A tryptophan near the end of a target helix was the most conspicuous feature of the site studied here. It lay beside two glycines, with a phenylalanine, a leucine and several valines close by and a band of acidic and hydroxyl-bearing side chains further along. The target was the ABM domain-containing protein from an Actinomycetota bacterium, and the sequence used may be only one domain of it. The binder was a minibinder of 88 residues. All structures and all binding outcomes described below were computed by models; none was measured in a laboratory.

Target sequence: MSTIIISAMFSWKDGADSSSVGAAHKALADFAGGIPGVRVCRYGLNEEERTSTVYAVYDSPAALQDTFDALVTRGGDIVAEESALTELVPGQTYVQGSKQALDAIGKVIDGWGLRRFHTDTQGNSHLAL

Starting binder sequence: ETEEERREKARKVVAAVIALSRMYRNVSDEDFAELYRKAQSAHGVDIDDLTVDEVREALRRAEDYSPEVQRRLRRLLRRSPSYRELVR

The tryptophan was W112 of the target, flanked by G111 and G113. In the starting model, helix 1 of the binder supplied most of the interface. Its M23 lay against the target's F68, L71, V72 and W112, while I18, A19 and L20 covered A80, V72 and V79. Two arginines of the same helix met acidic residues of the target: R11 formed a salt bridge with D77, and R22 formed one with E82 and also hydrogen-bonded to S83 and to the backbone of T86. In the loop that followed, Y24 reached Q65, D69 and V108, R25 covered L88, G111 and W112, and N26 rested on G111. Helix 2 contributed a salt bridge from D31 to K107 and a contact from A42 to T73. Each variant below was compared with the best design up to that point, called the template.

The A15G + Y65Q variant carried two swaps. A15, on helix 1, had made only light contact with the target's G76, D77 and A80, and Y65, in a loop after helix 3, had grazed A84. In this variant, predicted recognition of the target was better, and both swaps were carried into the template. Q65 now hydrogen-bonded to S83 and to the backbone of A80, while G15 touched the same residues as lightly as A15 had. Elsewhere, R61 on helix 3 gained a salt bridge with D77, and M23 lost its contact with W112. The polar Q65 side chain may have suited this polar patch, but the two swaps were not separated, so neither could be credited.

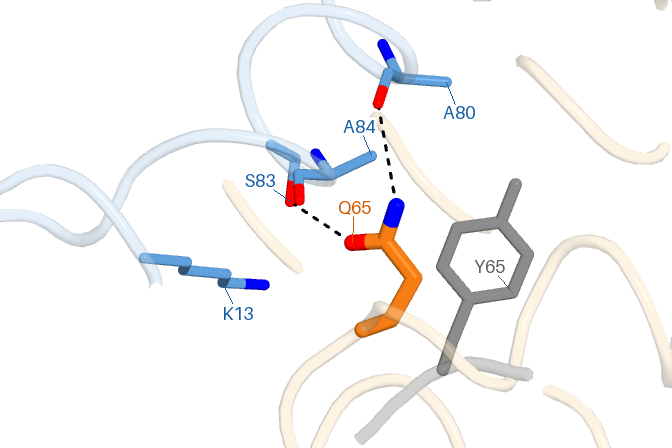
Close-up of Y65Q, with the old side chain in gray, the new one in orange and the target's K13, A80, S83 and A84 in blue. Here and below, any dashes link polar atoms that lie close in one sampled model; the text follows the consensus of the predictions, so the two can differ.

The R11Q variant replaced the helix 1 arginine that formed a salt bridge with D77 of the target. With R11Q, the binder was predicted to bind the target about as tightly as before, and the template kept R11. Q11 still hydrogen-bonded to D77 and lay against it, although the distant salt bridge between D31 and K107 was lost. A polar, uncharged side chain was probably adequate here because it could still hydrogen-bond to the acid.

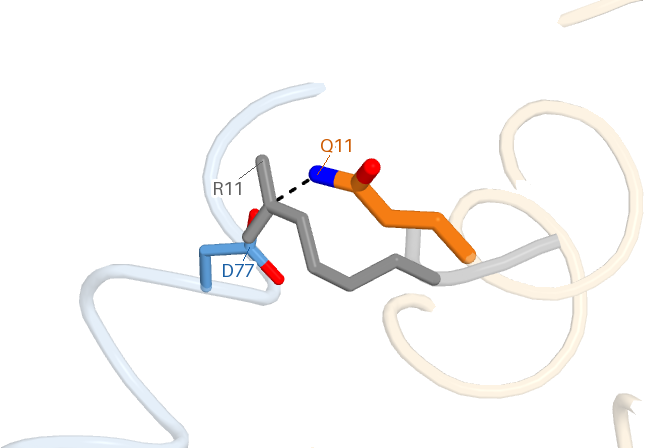
Close-up of R11Q, with the target's D77.

Two swaps were combined in L20N + Q65R. L20, on helix 1, had lain against the target's V72, and Q65 had held S83 and the backbone of A80. The L20N + Q65R variant was predicted to bind the target far worse, and neither swap was kept. The model gave no reliable placement of this binder, so no new contacts could be described. Placing a polar asparagine against V72 was a plausible cause, but the variant could not show which swap did the harm.

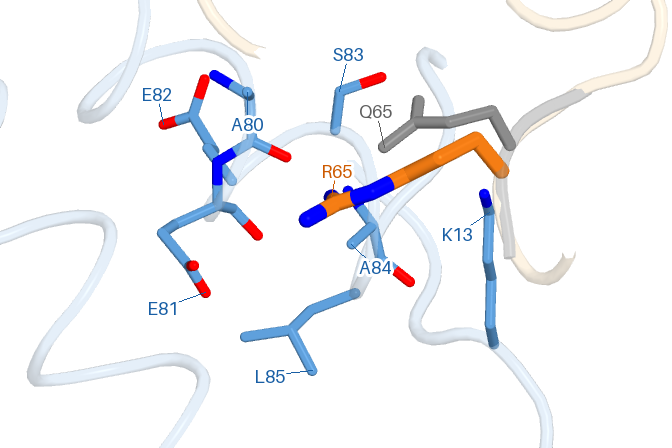
Close-up of Q65R, with the variant laid onto the earlier design's pose and the target's K13, A80, E81, E82, S83, A84 and L85.

G15F placed a large aromatic side chain on helix 1 where glycine had only lightly touched G76, D77 and A80 of the target. After G15F, the binder was predicted to hold on to the target more loosely than the template did, and G15 was retained. F15 did cover all three residues, but the salt bridges from R11 and R61 to D77 disappeared, as did that from D31 to K107. The bulk of the ring probably interfered with the charged contacts around D77.

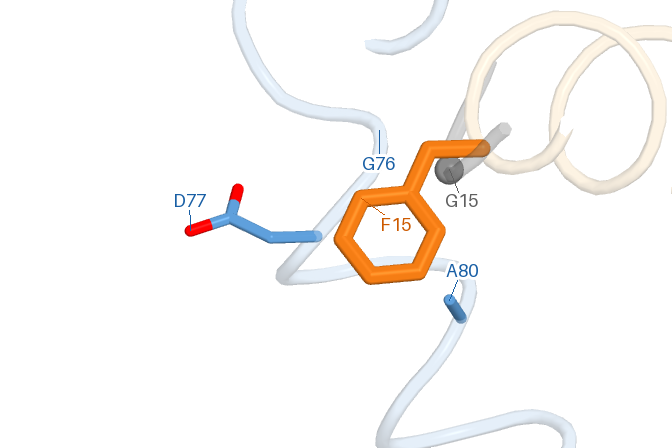
Close-up of G15F, with the target's G76, D77 and A80.

In M23F, a flexible thioether side chain near the end of helix 1 gave way to an aromatic ring. M23 had been in contact with the target's F68, L71 and V72. Seemingly, the M23F variant's predicted affinity for the target was higher than the template's, and F23 became part of the template. The ring lay against F68, L71, V79 and W112, and the backbone of F23 shared a hydrogen bond with that of W112. The contact of N26 with G111 and the salt bridge between D31 and K107 were lost. An aromatic ring of this size presumably suited a pocket lined by F68 and W112.

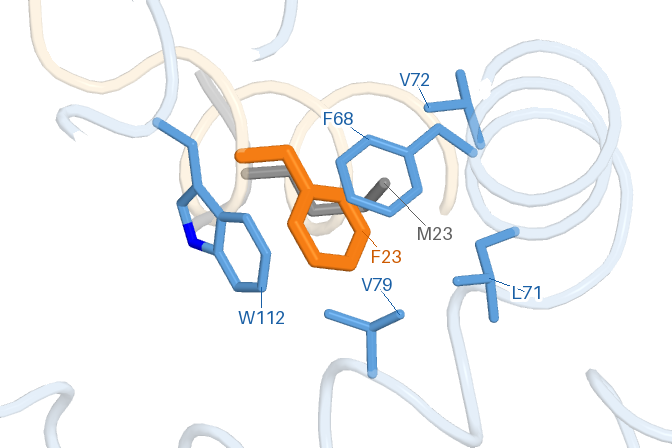
Close-up of M23F, with the target's F68, L71, V72, V79 and W112.

R61Y changed the helix 3 arginine that formed a salt bridge with the target's D77. In the R61Y variant, predicted recognition of the target was far poorer, and R61 stayed in the template. Y61 made only slight contact with A80. The salt bridge from R11 to D77 was also missing, along with the hydrogen bonds from R22 to T86, while R25 gained contacts with G111 and W112. The likeliest reason was charge, since a neutral tyrosine could not replace the arginine's salt bridge with D77.

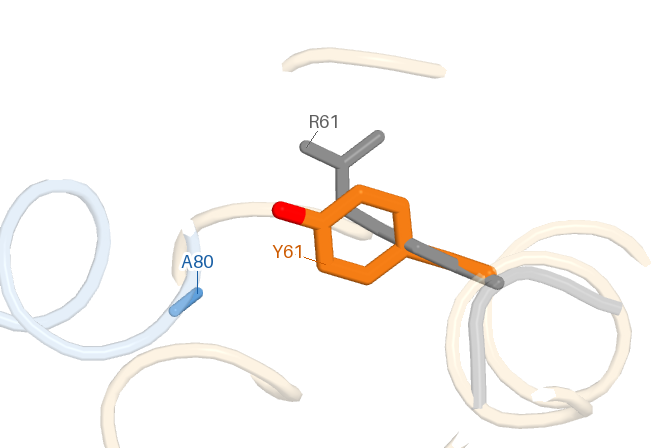
Close-up of R61Y, with the old binder laid onto the new pose and the target's A80.

F23W enlarged the aromatic side chain at position 23, where phenylalanine had met the target's F68, L71, V79 and W112 and shared a backbone hydrogen bond with W112. With F23W, the binder was predicted to bind the target much less tightly, and F23 was kept. W23 still touched F68 and W112, but its contacts with L71 and V79 and the backbone hydrogen bond were gone. R22 also lost hydrogen bonds to S83 and T86. The larger indole was probably too big for the space that phenylalanine had filled.

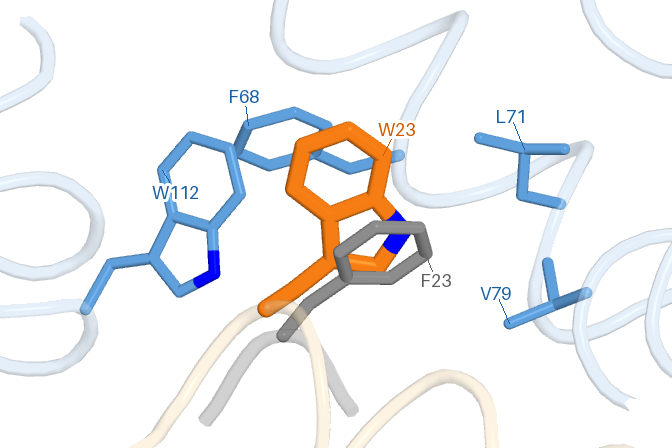
Close-up of F23W, with the target's F68, L71, V79 and W112.

R25Y altered the loop just after helix 1. In the template, R25 had made a backbone-to-backbone hydrogen bond with the target's G111. The R25Y variant was predicted to bind the target far worse, and R25 was retained. Y25 lay against G111 and W112, yet the backbone hydrogen bonds that positions 23, 25 and 26 had shared with W112 and G111 were lost, as was the one from R22 to the backbone of T86. The bulky ring may have gained its own contacts at the expense of this network.

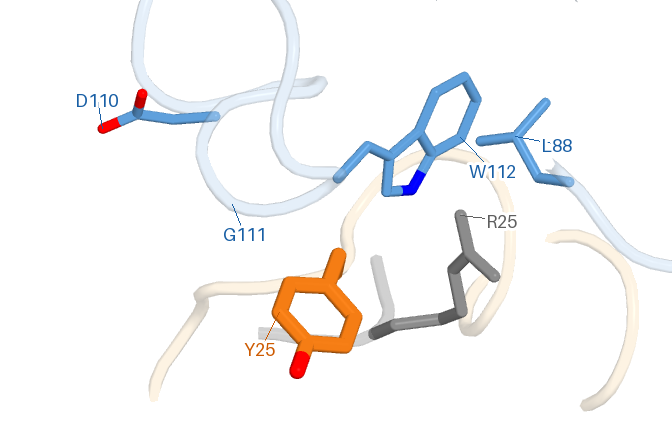
Close-up of R25Y, with the target's L88, D110, G111 and W112.

G15T introduced a smaller, branched polar side chain at position 15, where glycine had lightly touched V72 and G76 of the target. After G15T, the binder was predicted to hold on to the target more loosely than the template did, so glycine remained. T15 lay against G76 and D77, R22 reached F10, and D31 regained its salt bridge with K107, but R61 lost its own with D77. As with phenylalanine, added bulk beside D77 had probably disturbed the charged contact there.

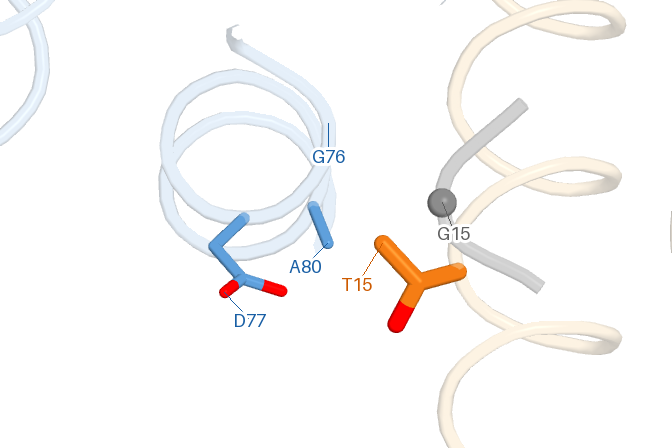
Close-up of G15T, with the target's G76, D77 and A80.

L20K + R22V changed two helix 1 positions together. L20 had covered the target's V72, while R22 had formed a salt bridge with E82, hydrogen-bonded to S83 and T86, and lain against V79. Seemingly, the L20K + R22V variant's predicted affinity for the target was far lower than the template's, and neither swap was adopted. Again the model could not place the binder reliably. The pair put a charge near V72 and removed one facing E82; either change could plausibly have been costly, and their effects could not be divided.

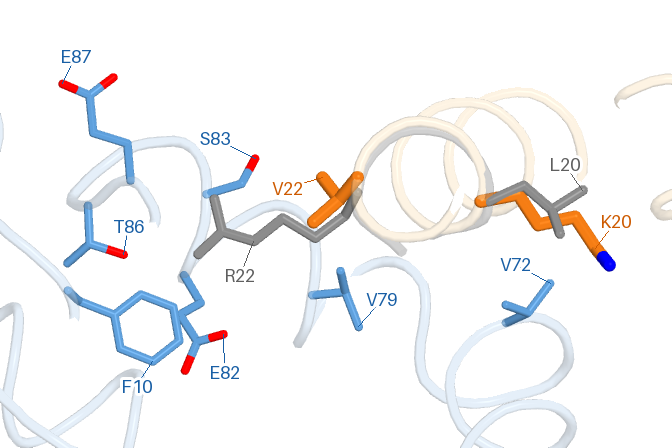
Close-up of L20K + R22V, with the target's F10, V72, V79, E82, S83, T86 and E87.

N26R exchanged a loop asparagine whose side chain hydrogen-bonded to the backbone of the target's D110 and whose own backbone paired with that of G111. In the N26R variant, predicted recognition of the target was essentially intact, and the template kept N26. R26 lost the bond to D110 but preserved the one with G111, while R11 and F23 gained contacts with D77 and V72. The surviving backbone bond, which did not depend on side-chain identity, may explain the tolerance.

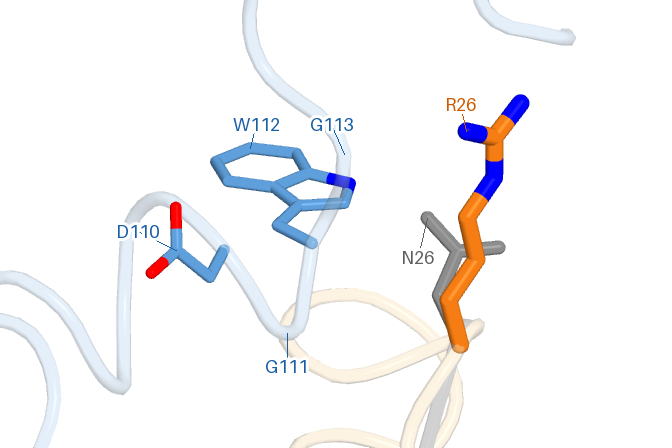
Close-up of N26R, with the target's D110, G111, W112 and G113.

V27S replaced a hydrophobic loop residue that had only brushed the target's G111. With V27S, the binder was predicted to bind the target more tightly, and S27 was carried forward. S27 itself made no lasting contact. N26 regained its place against G111, whereas a backbone hydrogen bond from R22 to W112 was lost. These contacts did not clearly explain the gain, though a small polar side chain may simply have suited a loop position with so little to touch.

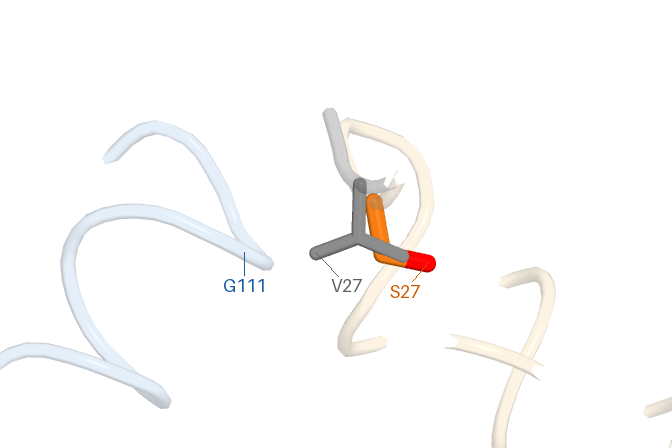
Close-up of V27S, with the target's G111.

R61V removed the charge from position 61, where arginine formed a salt bridge with the target's D77. The R61V variant was predicted to bind the target far worse, and R61 was kept. V61 had no stable contact with the target, and A16 no longer touched V72. As with tyrosine, the missing positive charge opposite D77 was the probable reason.

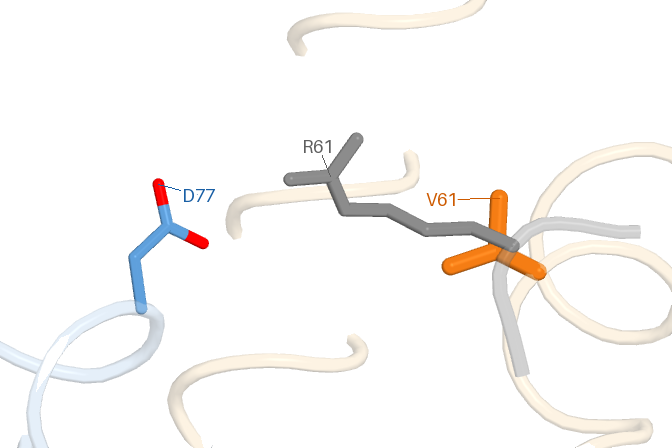
Close-up of R61V, with the target's D77.

Y24A cut back the loop tyrosine that had hydrogen-bonded to Q65 and lain against V108 of the target. After Y24A, the binder was predicted to hold on to the target more loosely than the template did, and Y24 was retained. A24 made only faint contact with G111 and W112. L35 gained a contact with F68, but A16 lost V72 and N26 lost its bond to D110. Alanine was presumably too small, and lacked the polar group, to replace what tyrosine had offered.

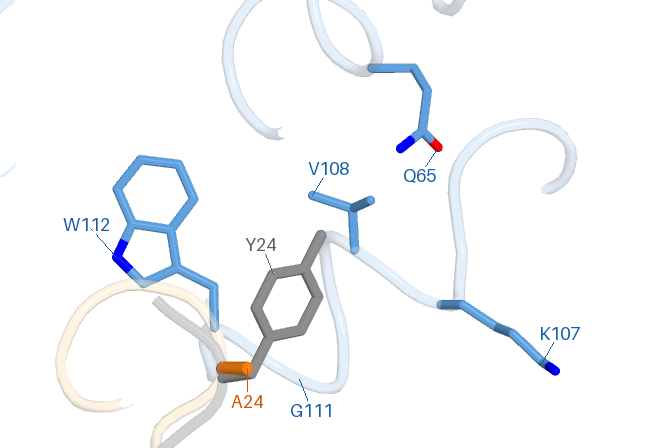
Close-up of Y24A, with the target's Q65, K107, V108, G111 and W112.

R22L tested position 22 alone. R22 had formed a salt bridge with the target's E82, hydrogen-bonded to S83 and T86, and lain against F10 and V79. Seemingly, the R22L variant's predicted affinity for the target was far lower than the template's, and R22 stayed. The binder shifted in its modelled pose, and L22 only skimmed V79, G111 and W112. Q65 gained a hydrogen bond to S83, but I18 lost V79. Leucine could not offer E82 an opposite charge, which probably mattered most.

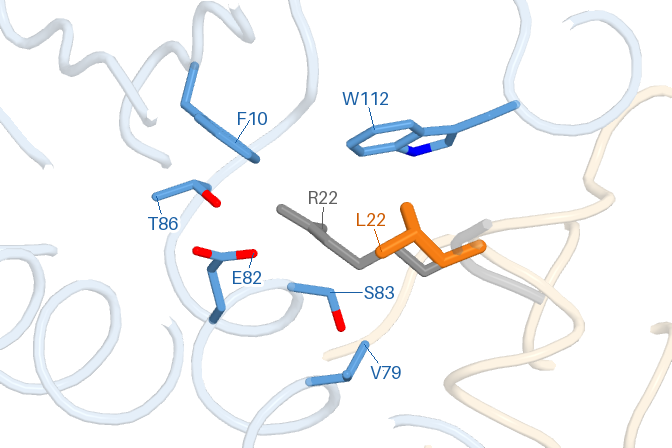
Close-up of R22L, with the target's F10, V79, E82, S83, T86 and W112.

A39V added bulk on helix 2, where alanine had lightly touched V72 and T73 of the target. In the A39V variant, predicted recognition of the target was far poorer, and A39 was kept. V39 still touched V72 lightly but no longer reached T73. So small a change in contact did not account for so large a loss; the extra bulk may have been poorly accommodated.

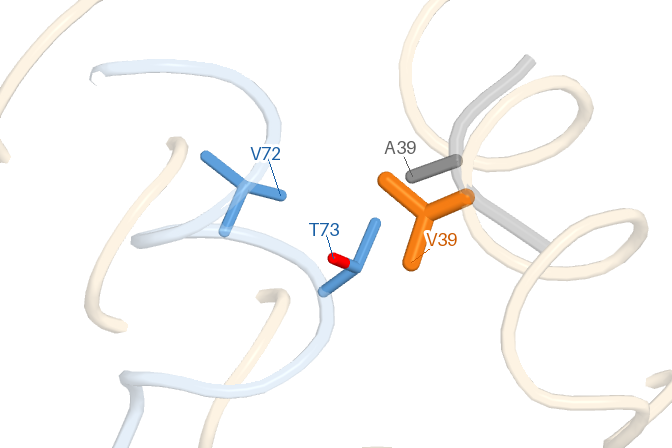
Close-up of A39V, with the target's V72 and T73.

The best design overall was therefore the V27S variant, which combined A15G, Y65Q, M23F and V27S. It was predicted to bind far better than the starting binder, and its interface was modelled with confidence.

Final binder sequence: ETEEERREKARKVVGAVIALSRFYRNSSDEDFAELYRKAQSAHGVDIDDLTVDEVREALRRAEDQSPEVQRRLRRLLRRSPSYRELVR

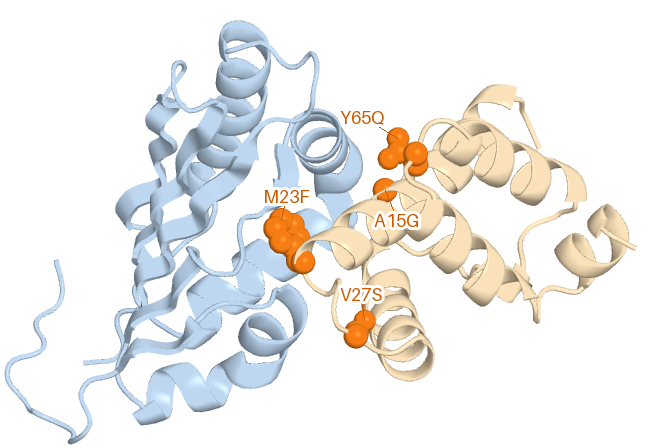
The whole final complex, with the target in pale blue, the binder in pale orange and the side chains that differ from the start as orange spheres.

Taken together, the predictions favored a binder that met this target with a mostly hydrophobic helix bearing well-placed arginines. Position 23 was best served by phenylalanine, which filled the pocket of F68, L71, V79 and W112 better than methionine or tryptophan. Arginine was favored at position 22, facing E82, S83 and T86, and at position 61, facing D77; uncharged replacements at either were predicted to be very costly. Position 11 also faced D77 but accepted glutamine. In the loop, the predictions favored tyrosine at 24 for Q65 and V108, arginine at 25 beside G111 and W112, and serine over valine at 27, while 26 tolerated asparagine or arginine. Leucine at 20, against V72, appeared worth keeping, although its polar replacements were seen only alongside other swaps. The benefit of glutamine at 65 was likewise never separated from that of glycine at 15, and its early hydrogen bonds were not among the final design's confident contacts. What the predictions advised against was bulk beside D77 at position 15 or at position 39 near V72, an oversized ring at 23, and the loss of positive charge opposite E82 or, at position 61, opposite D77.